The starting design is a nanobody of 118 residues, modelled against an anti-sigma factor antagonist from an Acidobacteriota bacterium. The target sequence may represent a single domain of that protein.

Target: MLEIKKEQVEPDIVVLHLSGRIGMGRTAEDLESAIQDLIQQNVSKVIVDLADVQRVDSTGFGTLVTSSQKLKRLSGEMRVVGAHGVVEEIAHSSQIPRIVPFHATLADAVAAFHSA

Starting design: EVQLVESGGGLVQPGGSLRLSCTASGMISNLLFMGWYRQAPGNQRELAATIFIGDVTLYADSVKGRFTISRDKNTVYLQMNSLKPEDTAVYYCHLFQLPSSDGTVEYWGQGTQVTVSS

Computed backbone of the complex, before any changes:
């Protein structure tokens, strides 16, 4: 099960706080829908917080990658924070951070939006 | 255990085209991406192109617009158009998966030589 809590941290930056697992069943669809709702609200700077996410399977990573590209097509960007454990290890050993930037903290991700 | 079999390399004139293919065989249960790295003499191995699950692609700046990566199940292709002498390298197939089967996350092919020369 995936729980998603939305937090607006600046007028144009929204954080999605995720809890649980991403990829199995409808969890990837729930994340994709949350991002589509933000896009419809003209929000294109999105931070995905994985601090309470224990597992992401290949479908989950696929959703992160495809959603990042959707935001980039709208002149926005997705950034990820809070990855840890096996999720962090996979991110560091893969090409995924070259498509979706990873940051250690929420503050780092917000700062990166300001310097872009 | 996964094996990668590459083909399609060779000698071509500047401006020509080549199509590389790489077929992965064995147990692939949690594929994240496949792609191509290249290594010219005296250089480090570098990314040329990657295709992720969900068909999102990533290209090195030096090949963008000239190379096209695609995937059909466990086979990845690299269409290389408008080839230049600086594209001369050994091209290695690369596969990355989540560690849920045989414990290995990355596999590499043995490489196929691409030479662009007049």
């Amino acid at each position: 099960m995936l729980e998603i809590k939305k937090e607006q941290v600046e007028p144009d930056i929204v954080v999605l706080h995720l809890s649980g697992r991403i990829g199995m069943g409808r969890t990837a669809e729930d994340l994709e829908s949350a991002i589509q709702d933000l896009i419809q609200q003209n929000v294109s700077k999105v931070i995905v917080d994985l601090a309470d996410v224990q597992r992401v399977d290949s479908t989950g990573f696929g959703t992160l990658v495809t959603s990042s590209q959707k935001l980039k097509r709208l002149s926005g960007e997705m950034r990820v924070v809070g990855a840890h454990g096996v999720v962090e290890e996979i991110a560091h050993s893969s090409q995924i951070p070259r498509i979706v930037p990873f940051h250690a903290t929420l503050a780092d991700a917000v700062a990166a939006f300001h310097s872009a | 255990e996964v094996q990668l079999v590459e083909s399609g390399g060779g000698l071509v004139q500047p401006g020509g085209s080549l199509r590389l293919s790489c077929t992965a065989s064995g147990m692939i249960s949690n594929l994240l991406f496949m792609g191509w790295y290249r290594q010219a003499p005296g250089n480090q191995r570098e990314l040329a192109a990657t295709i992720f699950i969900g068909d999102v692609t990533l290209y090195a700046d030096s090949v963008k617009g000239r190379f096209t990566i695609s995937r059909d199940k466990n086979t990845v292709y690299l269409q290389m158009n408008s080839l230049k002498p600086e594209d001369t390298a050994v091209y290695y197939c690369h596969l990355f998966q989540l560690p849920s089967s045989d414990g290995t996350v990355e596999y590499w092919g043995q490489g196929t030589q691409v030479t662009v020369s007049s």

The nanobody sits on a mostly helical patch of the target, with loop residues at its margins. Numbering runs sequentially along each chain and follows no antibody scheme. In CDR1, L32 rests against the target's S58 and F61, and F33 against its S94 and Q95. In CDR2, F52 covers the target's V65, Q95, I96 and I99, while V56 meets its V65, T66, Q69 and I99, and L58 lies along its R98. In CDR3, F96 contacts the target's S93 and S94, and L98 fits among its D57, S58, F61 and I90. The framework reaches target Q95 through L47 and a hydrogen bond from Y37.

None of these binders has been made or assayed, so every structure and every effect on binding is a prediction. Each round applies substitutions to the incumbent, the best design up to that point, and is judged against it.

## Round 1: V56Y

With V56Y in CDR2, the modelled interface deteriorates severely. The binder's valine sits against V65, T66, Q69 and I99 of the target, whereas the tyrosine variant cannot be placed reliably, leaving no new contacts to inspect. A likely explanation is that a small branched side chain already fills the space against these helices, and a phenol ring cannot enter without displacing the binder. The starting design remains the incumbent.

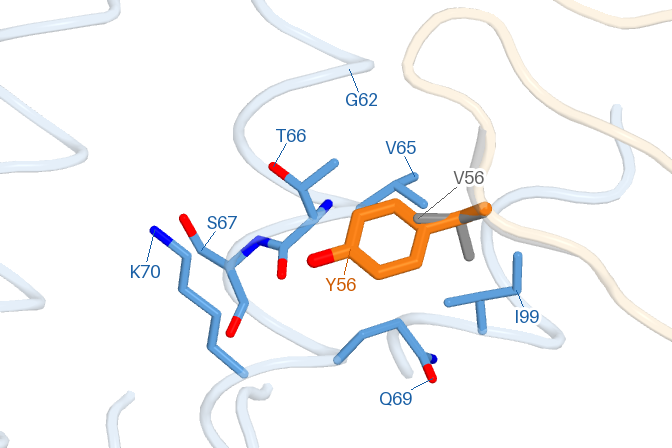
V56Y, with the variant laid onto the earlier design's pose, showing the old side chain in gray, the new one in orange and target residues, including V65, T66, Q69 and I99, in blue. Dashes in these pictures mark polar contacts in a single prediction; the text follows the consensus of the predictions, so the two can differ.

## Round 2: L98I and D102G

The CDR3 pair L98I and D102G outperforms the incumbent in silico. Isoleucine keeps the leucine's contacts with target D57, S58, F61 and I90, and adds hydrogen bonding to S58, including a link between the two backbones. D102 has no persistent partner on the target, and the glycine replacing it only grazes target R55. Elsewhere in the binder, the backbone of N30 gains a hydrogen bond to target S58, and S100 gains one to target D57.

The loop appears to settle more closely around this end of the helix. Isoleucine branches nearer the backbone than leucine and may steady the local conformation, while glycine permits turns that other residues resist. Either could be responsible, and both are carried forward.

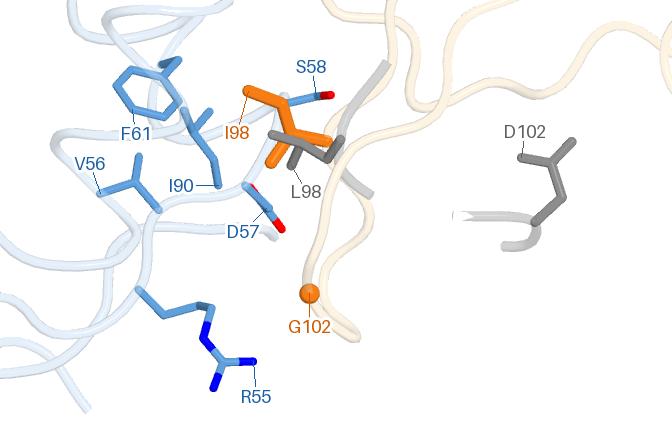
L98I and D102G beside target residues R55, D57, S58, F61 and I90.

## Round 3: F52Y

F52Y in CDR2 is predicted to be advantageous. The phenylalanine lies against target V65, Q95 and I99. Tyrosine keeps I99, trades the other contacts for I96, and forms a hydrogen bond to the backbone of target S94. The binder's L32 meanwhile loses a contact with target I96.

Tyrosine retains an aromatic ring for the hydrophobic surface and adds a hydroxyl. Burying a hydroxyl is costly unless it finds a partner, and here the target backbone seems to supply one. This variant becomes the incumbent.

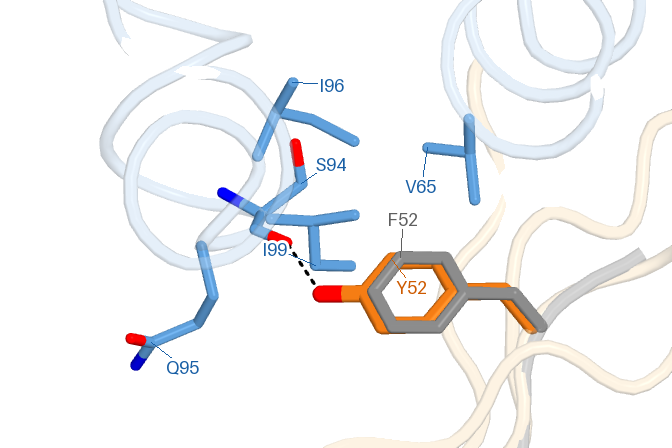
F52Y among target residues V65, S94, Q95, I96 and I99.

## Round 4: L32I and Y59R

When L32I in CDR1 is combined with Y59R in CDR2, predicted binding is sharply reduced. In the incumbent, L32 presses against target S58 and F61, and Y59 only brushes target R98. The variant yields no trustworthy binding arrangement.

Isoleucine may fit poorly where leucine reaches toward F61. Alternatively, the new arginine may be repelled by the target's R98, or the nanobody may miss the structural support of its tyrosine. The experiment in the model cannot separate these possibilities, and both substitutions are dropped.

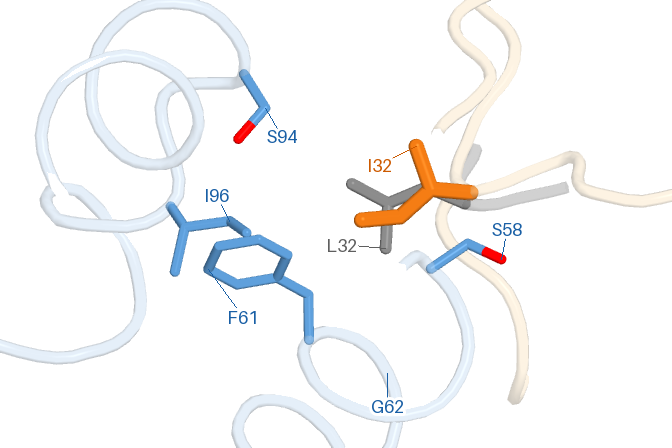
L32I near target residues S58, F61, G62, S94 and I96.

## Round 5: S101P

S101P in CDR3 underperforms in silico. The serine's backbone forms a hydrogen bond to target R55, whereas proline merely rests against that residue. The binder also loses the backbone link between its I98 and target S58, and the hydrogen bond from its S100 to target D57, although its L58 picks up a contact with target I99.

Proline lacks an amide hydrogen and restricts backbone rotation. In a loop that binds partly through its main chain, this probably disturbs the neighbors as well as the substituted position. Serine stays.

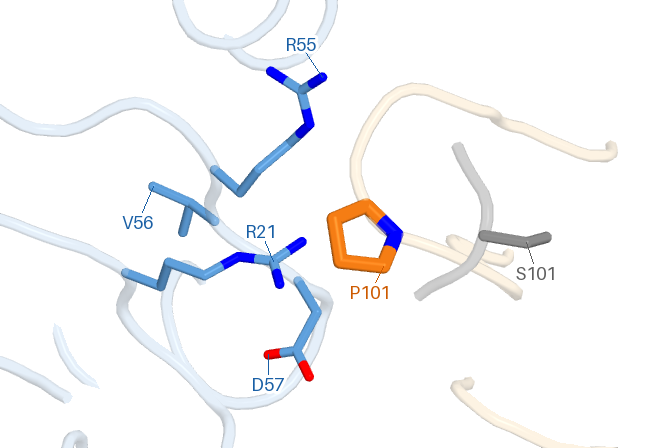
S101P near target residues R21, R55, V56 and D57, with the old binder laid onto the new pose.

## Round 6: Q97I and T104G

Together, the CDR3 substitutions Q97I and T104G are predicted to be damaging. Binder position 97 makes only glancing contact with target S58, whether it holds glutamine or isoleucine. T104 sits against target I90, and glycine all but gives up that contact.

Removing the threonine side chain may uncover part of a hydrophobic residue and loosen the loop. That is the more visible change, but a paired substitution does not establish the cause. The incumbent is unchanged.

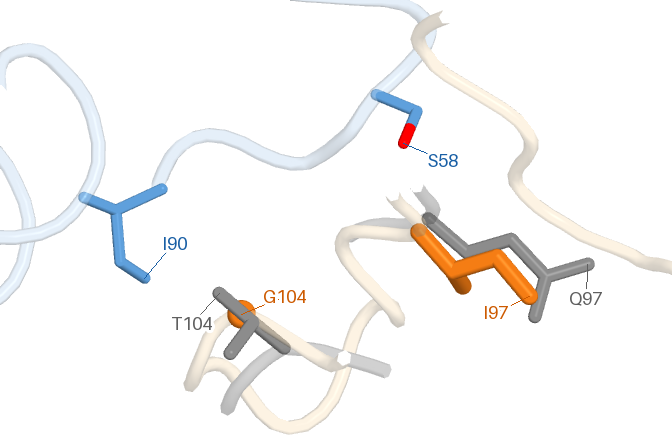
T104G and Q97I with target residues S58 and I90.

## Round 7: E106Q

E106Q in CDR3 leaves predicted binding essentially unchanged. Neither the glutamate nor the glutamine makes lasting contact with the target. The substitution removes a negative charge while preserving size, and by itself that seems to matter little so far from the interface. It is not adopted in this round.

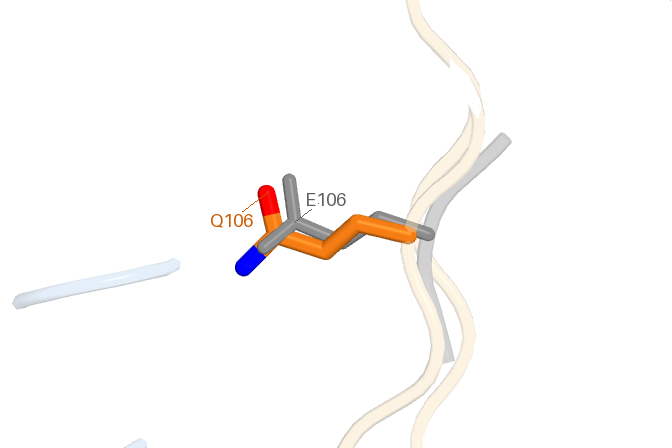
E106Q, with no target residue near enough to be drawn.

## Round 8: N30H

N30H in CDR1 is predicted to be tolerated, with no clear gain. The asparagine contacts target M24 and hydrogen-bonds to target S58 through its backbone. Histidine loses the M24 contact but keeps the hydrogen bond, which suggests that the main chain does the useful work here. The incumbent retains N30.

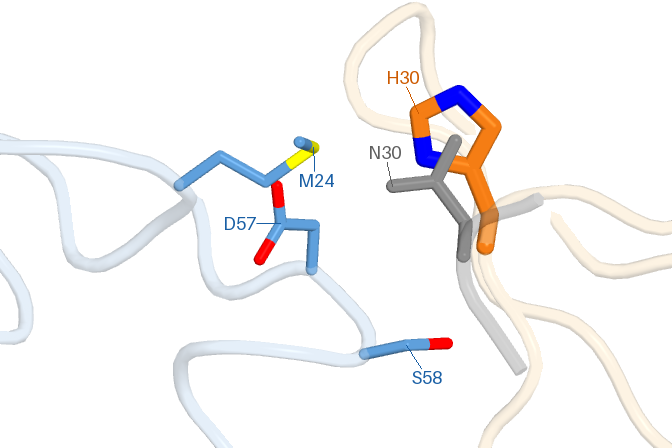
N30H beside target residues M24, D57 and S58.

## Round 9: F96L

With F96L in CDR3, the modelled interface holds about level. Phenylalanine spans target S93 and S94, while the smaller leucine reaches only S94. These serines offer little hydrophobic surface to a ring, so an aliphatic side chain can apparently serve as well. With no advantage to the exchange, F96 stays.

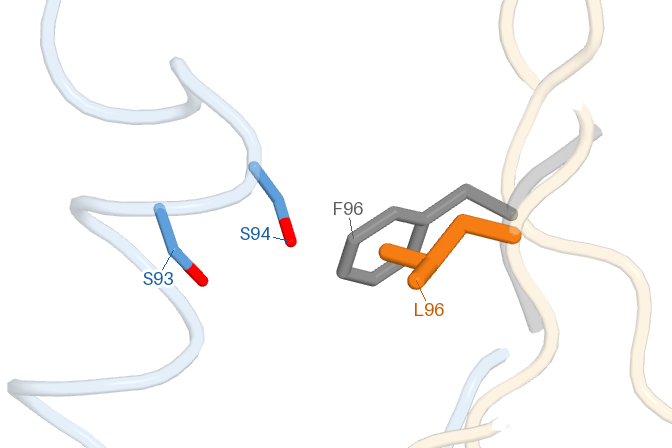
F96L against target residues S93 and S94.

## Round 10: Y52F and S100G

The combination of Y52F in CDR2 and S100G in CDR3 underperforms the incumbent in silico. Phenylalanine returns to target V65, Q95 and I99, giving up the tyrosine's contact with I96 and its hydrogen bond to the S94 backbone. Glycine preserves the serine's backbone hydrogen bond to target R55 but loses both the hydrogen bond and the packing with D57. Nearby, the binder's L32 regains target I96, its F33 shifts from target S94 to Q95, and its L58 also meets Q95.

Each substitution removes a hydroxyl that has a partner, and the new packing does not appear to compensate. The result agrees with round 3, although it does not isolate the cost of S100G. Neither substitution is kept.

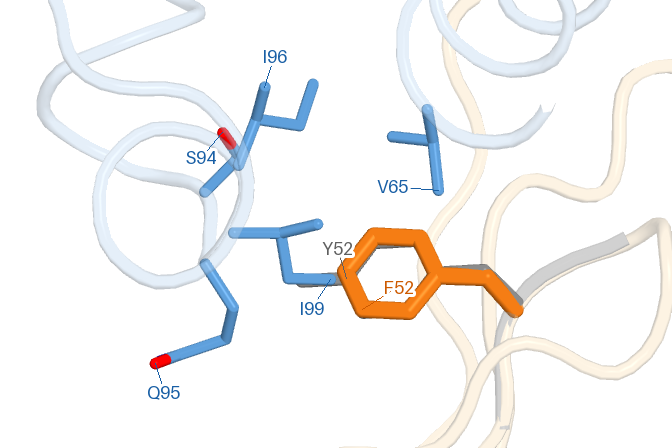
Y52F among target residues V65, S94, Q95, I96 and I99.

## Round 11: P99R

P99R in CDR3 reduces predicted binding. Proline and arginine both only skim target D57, so the positive charge gains no evident salt bridge. The neighboring binder residue, S100, loses its hydrogen bond to D57. The proline's value probably lies in shaping the loop so that this serine meets its partner, and it is retained.

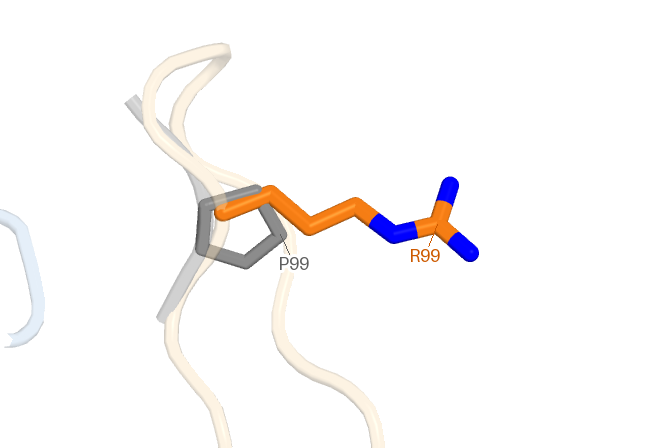
P99R, with no target residue lying within drawing range.

## Round 12: N30F

For N30F in CDR1, predicted binding is much the same as the incumbent's. Like asparagine, phenylalanine contacts target M24 and keeps the backbone hydrogen bond to target S58. An aromatic ring can pair well with methionine, but this peripheral contact seems to offer little reward. The substitution is set aside.

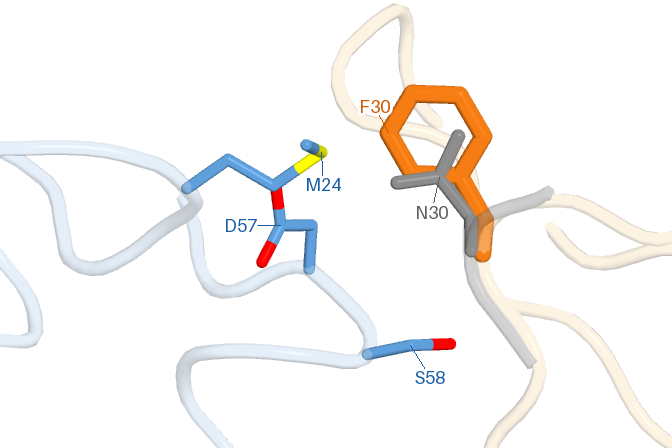
N30F beside target residues M24, D57 and S58.

## Round 13: L58Y

The modelled interface deteriorates with L58Y in CDR2. The binder's leucine lies along target R98, and tyrosine keeps that contact while adding a hydrogen bond to the same arginine. The contacts therefore do not explain the loss. An exposed hydrogen bond competes with water and may be worth little, while the larger ring may be harder to accommodate. Leucine stays.

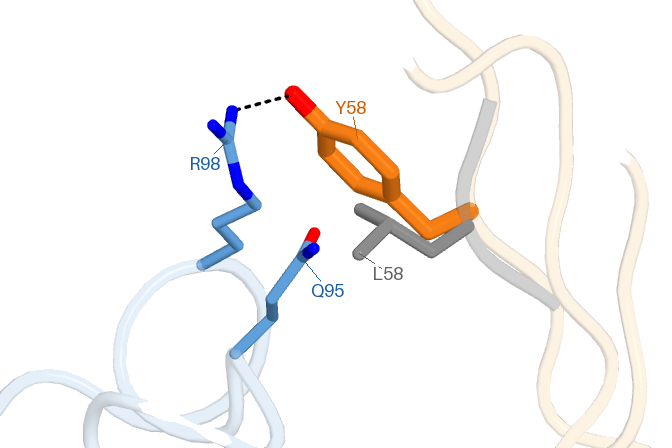
L58Y near target residues Q95 and R98.

## Round 14: N30D

N30D in CDR1 is predicted to be neutral. Aspartate loses the asparagine's contact with target M24, but the backbone hydrogen bond to target S58 persists. Histidine, phenylalanine and aspartate differ widely in size and charge, yet all perform about as well as asparagine, as expected of a position that contributes mainly through its backbone. The incumbent stands.

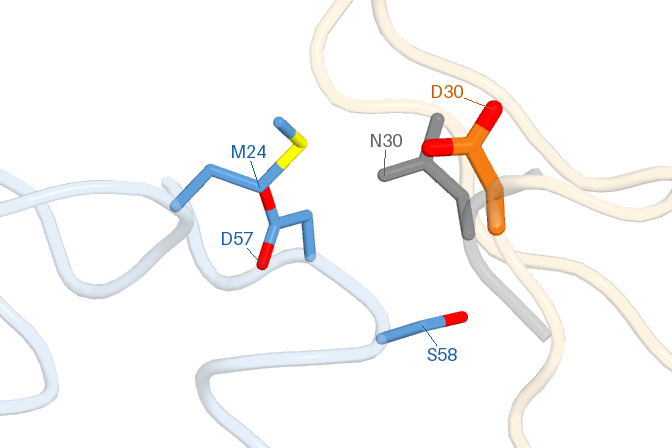
N30D beside target residues M24, D57 and S58.

## Round 15: Q97I and E106Q

Pairing Q97I with E106Q in CDR3 improves predicted binding. The contacts offer no explanation: binder position 97 still only grazes target S58, and position 106 remains clear of the target.

E106Q alone was neutral in round 7, which suggests that Q97I contributes, either by itself or in concert with it. A β-branched isoleucine might stabilize the base of the loop. The comparison also makes T104G the likelier source of the loss in round 6, although Q97I is never tested alone. Both substitutions enter the incumbent.

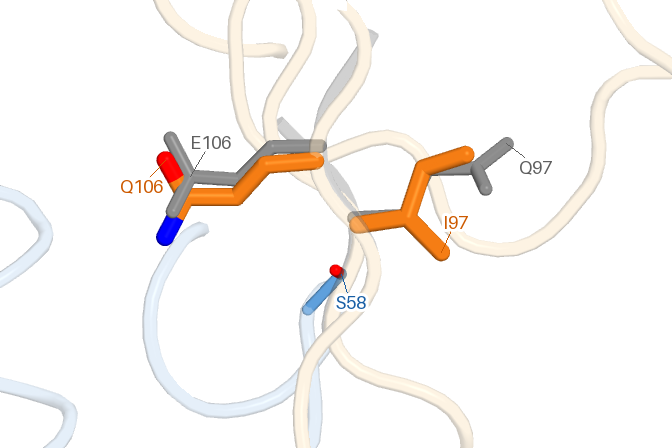
Q97I and E106Q, shown with target residue S58.

## Round 16: F33Y

With F33Y in CDR1, the modelled interface improves. Both rings rest against target S94, and the added hydroxyl shows no hydrogen bond to the target. The gains lie elsewhere in the binder, where L47 now contacts target Q95 and I53 contacts target S58. Tyrosine may suit this polar surface while slightly adjusting how the nanobody sits, but that indirect effect is an inference. The substitution is kept.

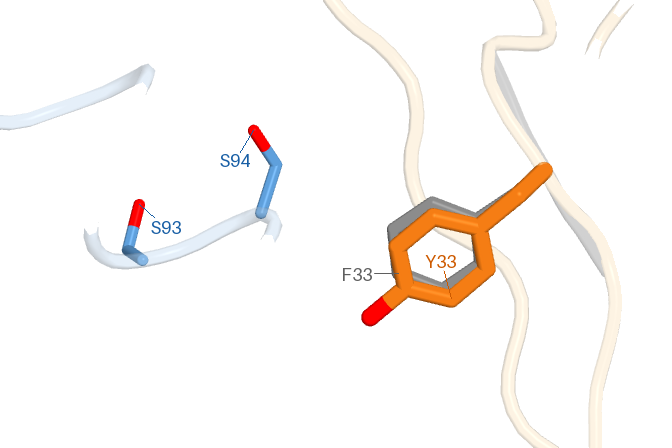
F33Y against target residues S93 and S94.

## What the predictions favor

The design from round 16 is the best overall. It carries F33Y, F52Y, Q97I, L98I, D102G and E106Q, outperforms the starting design by a wide margin in silico, and has a confidently predicted interface.

Final design: EVQLVESGGGLVQPGGSLRLSCTASGMISNLLYMGWYRQAPGNQRELAATIYIGDVTLYADSVKGRFTISRDKNTVYLQMNSLKPEDTAVYYCHLFIIPSSGGTVQYWGQGTQVTVSS

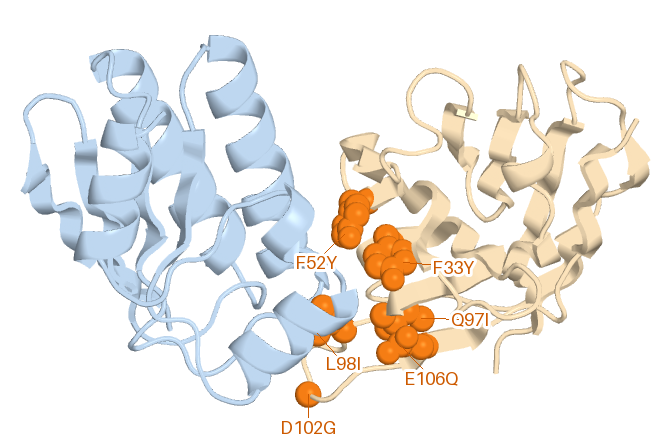
The whole final complex, with the target in pale blue, the binder in pale orange and side chains that differ from the start as orange spheres.

On the target's hydrophobic surface, the predictions favor closely fitting aliphatic side chains. The binder's L32 and I98 meet target F61, its I98 and T104 cover target I90, and its V56 sits against target V65 and I99. Tyrosine is preferred at binder position 52, where it can contact target I96 and I99 while hydrogen-bonding to the S94 backbone, and at position 33, beside the same serine.

Along target R55, D57 and S58, the models favor a well-placed binder backbone, with hydrogen bonds from N30, L32, I98 and S101, and a small polar side chain at position 100 for D57. Each variant that loses the bond between S100 and target D57 underperforms. Binder position 30 accepts varied side chains, and position 96 accepts leucine or phenylalanine.

The substitutions to avoid in the binder are tyrosine at 56 or 58, proline at 101 and arginine in place of P99. L32I, Y59R, S100G and T104G also warrant caution, though each was seen only in a pair. Overall, this target is predicted to reward modest changes that preserve the fit of the aliphatic side chains and the hydrogen bonding of CDR3.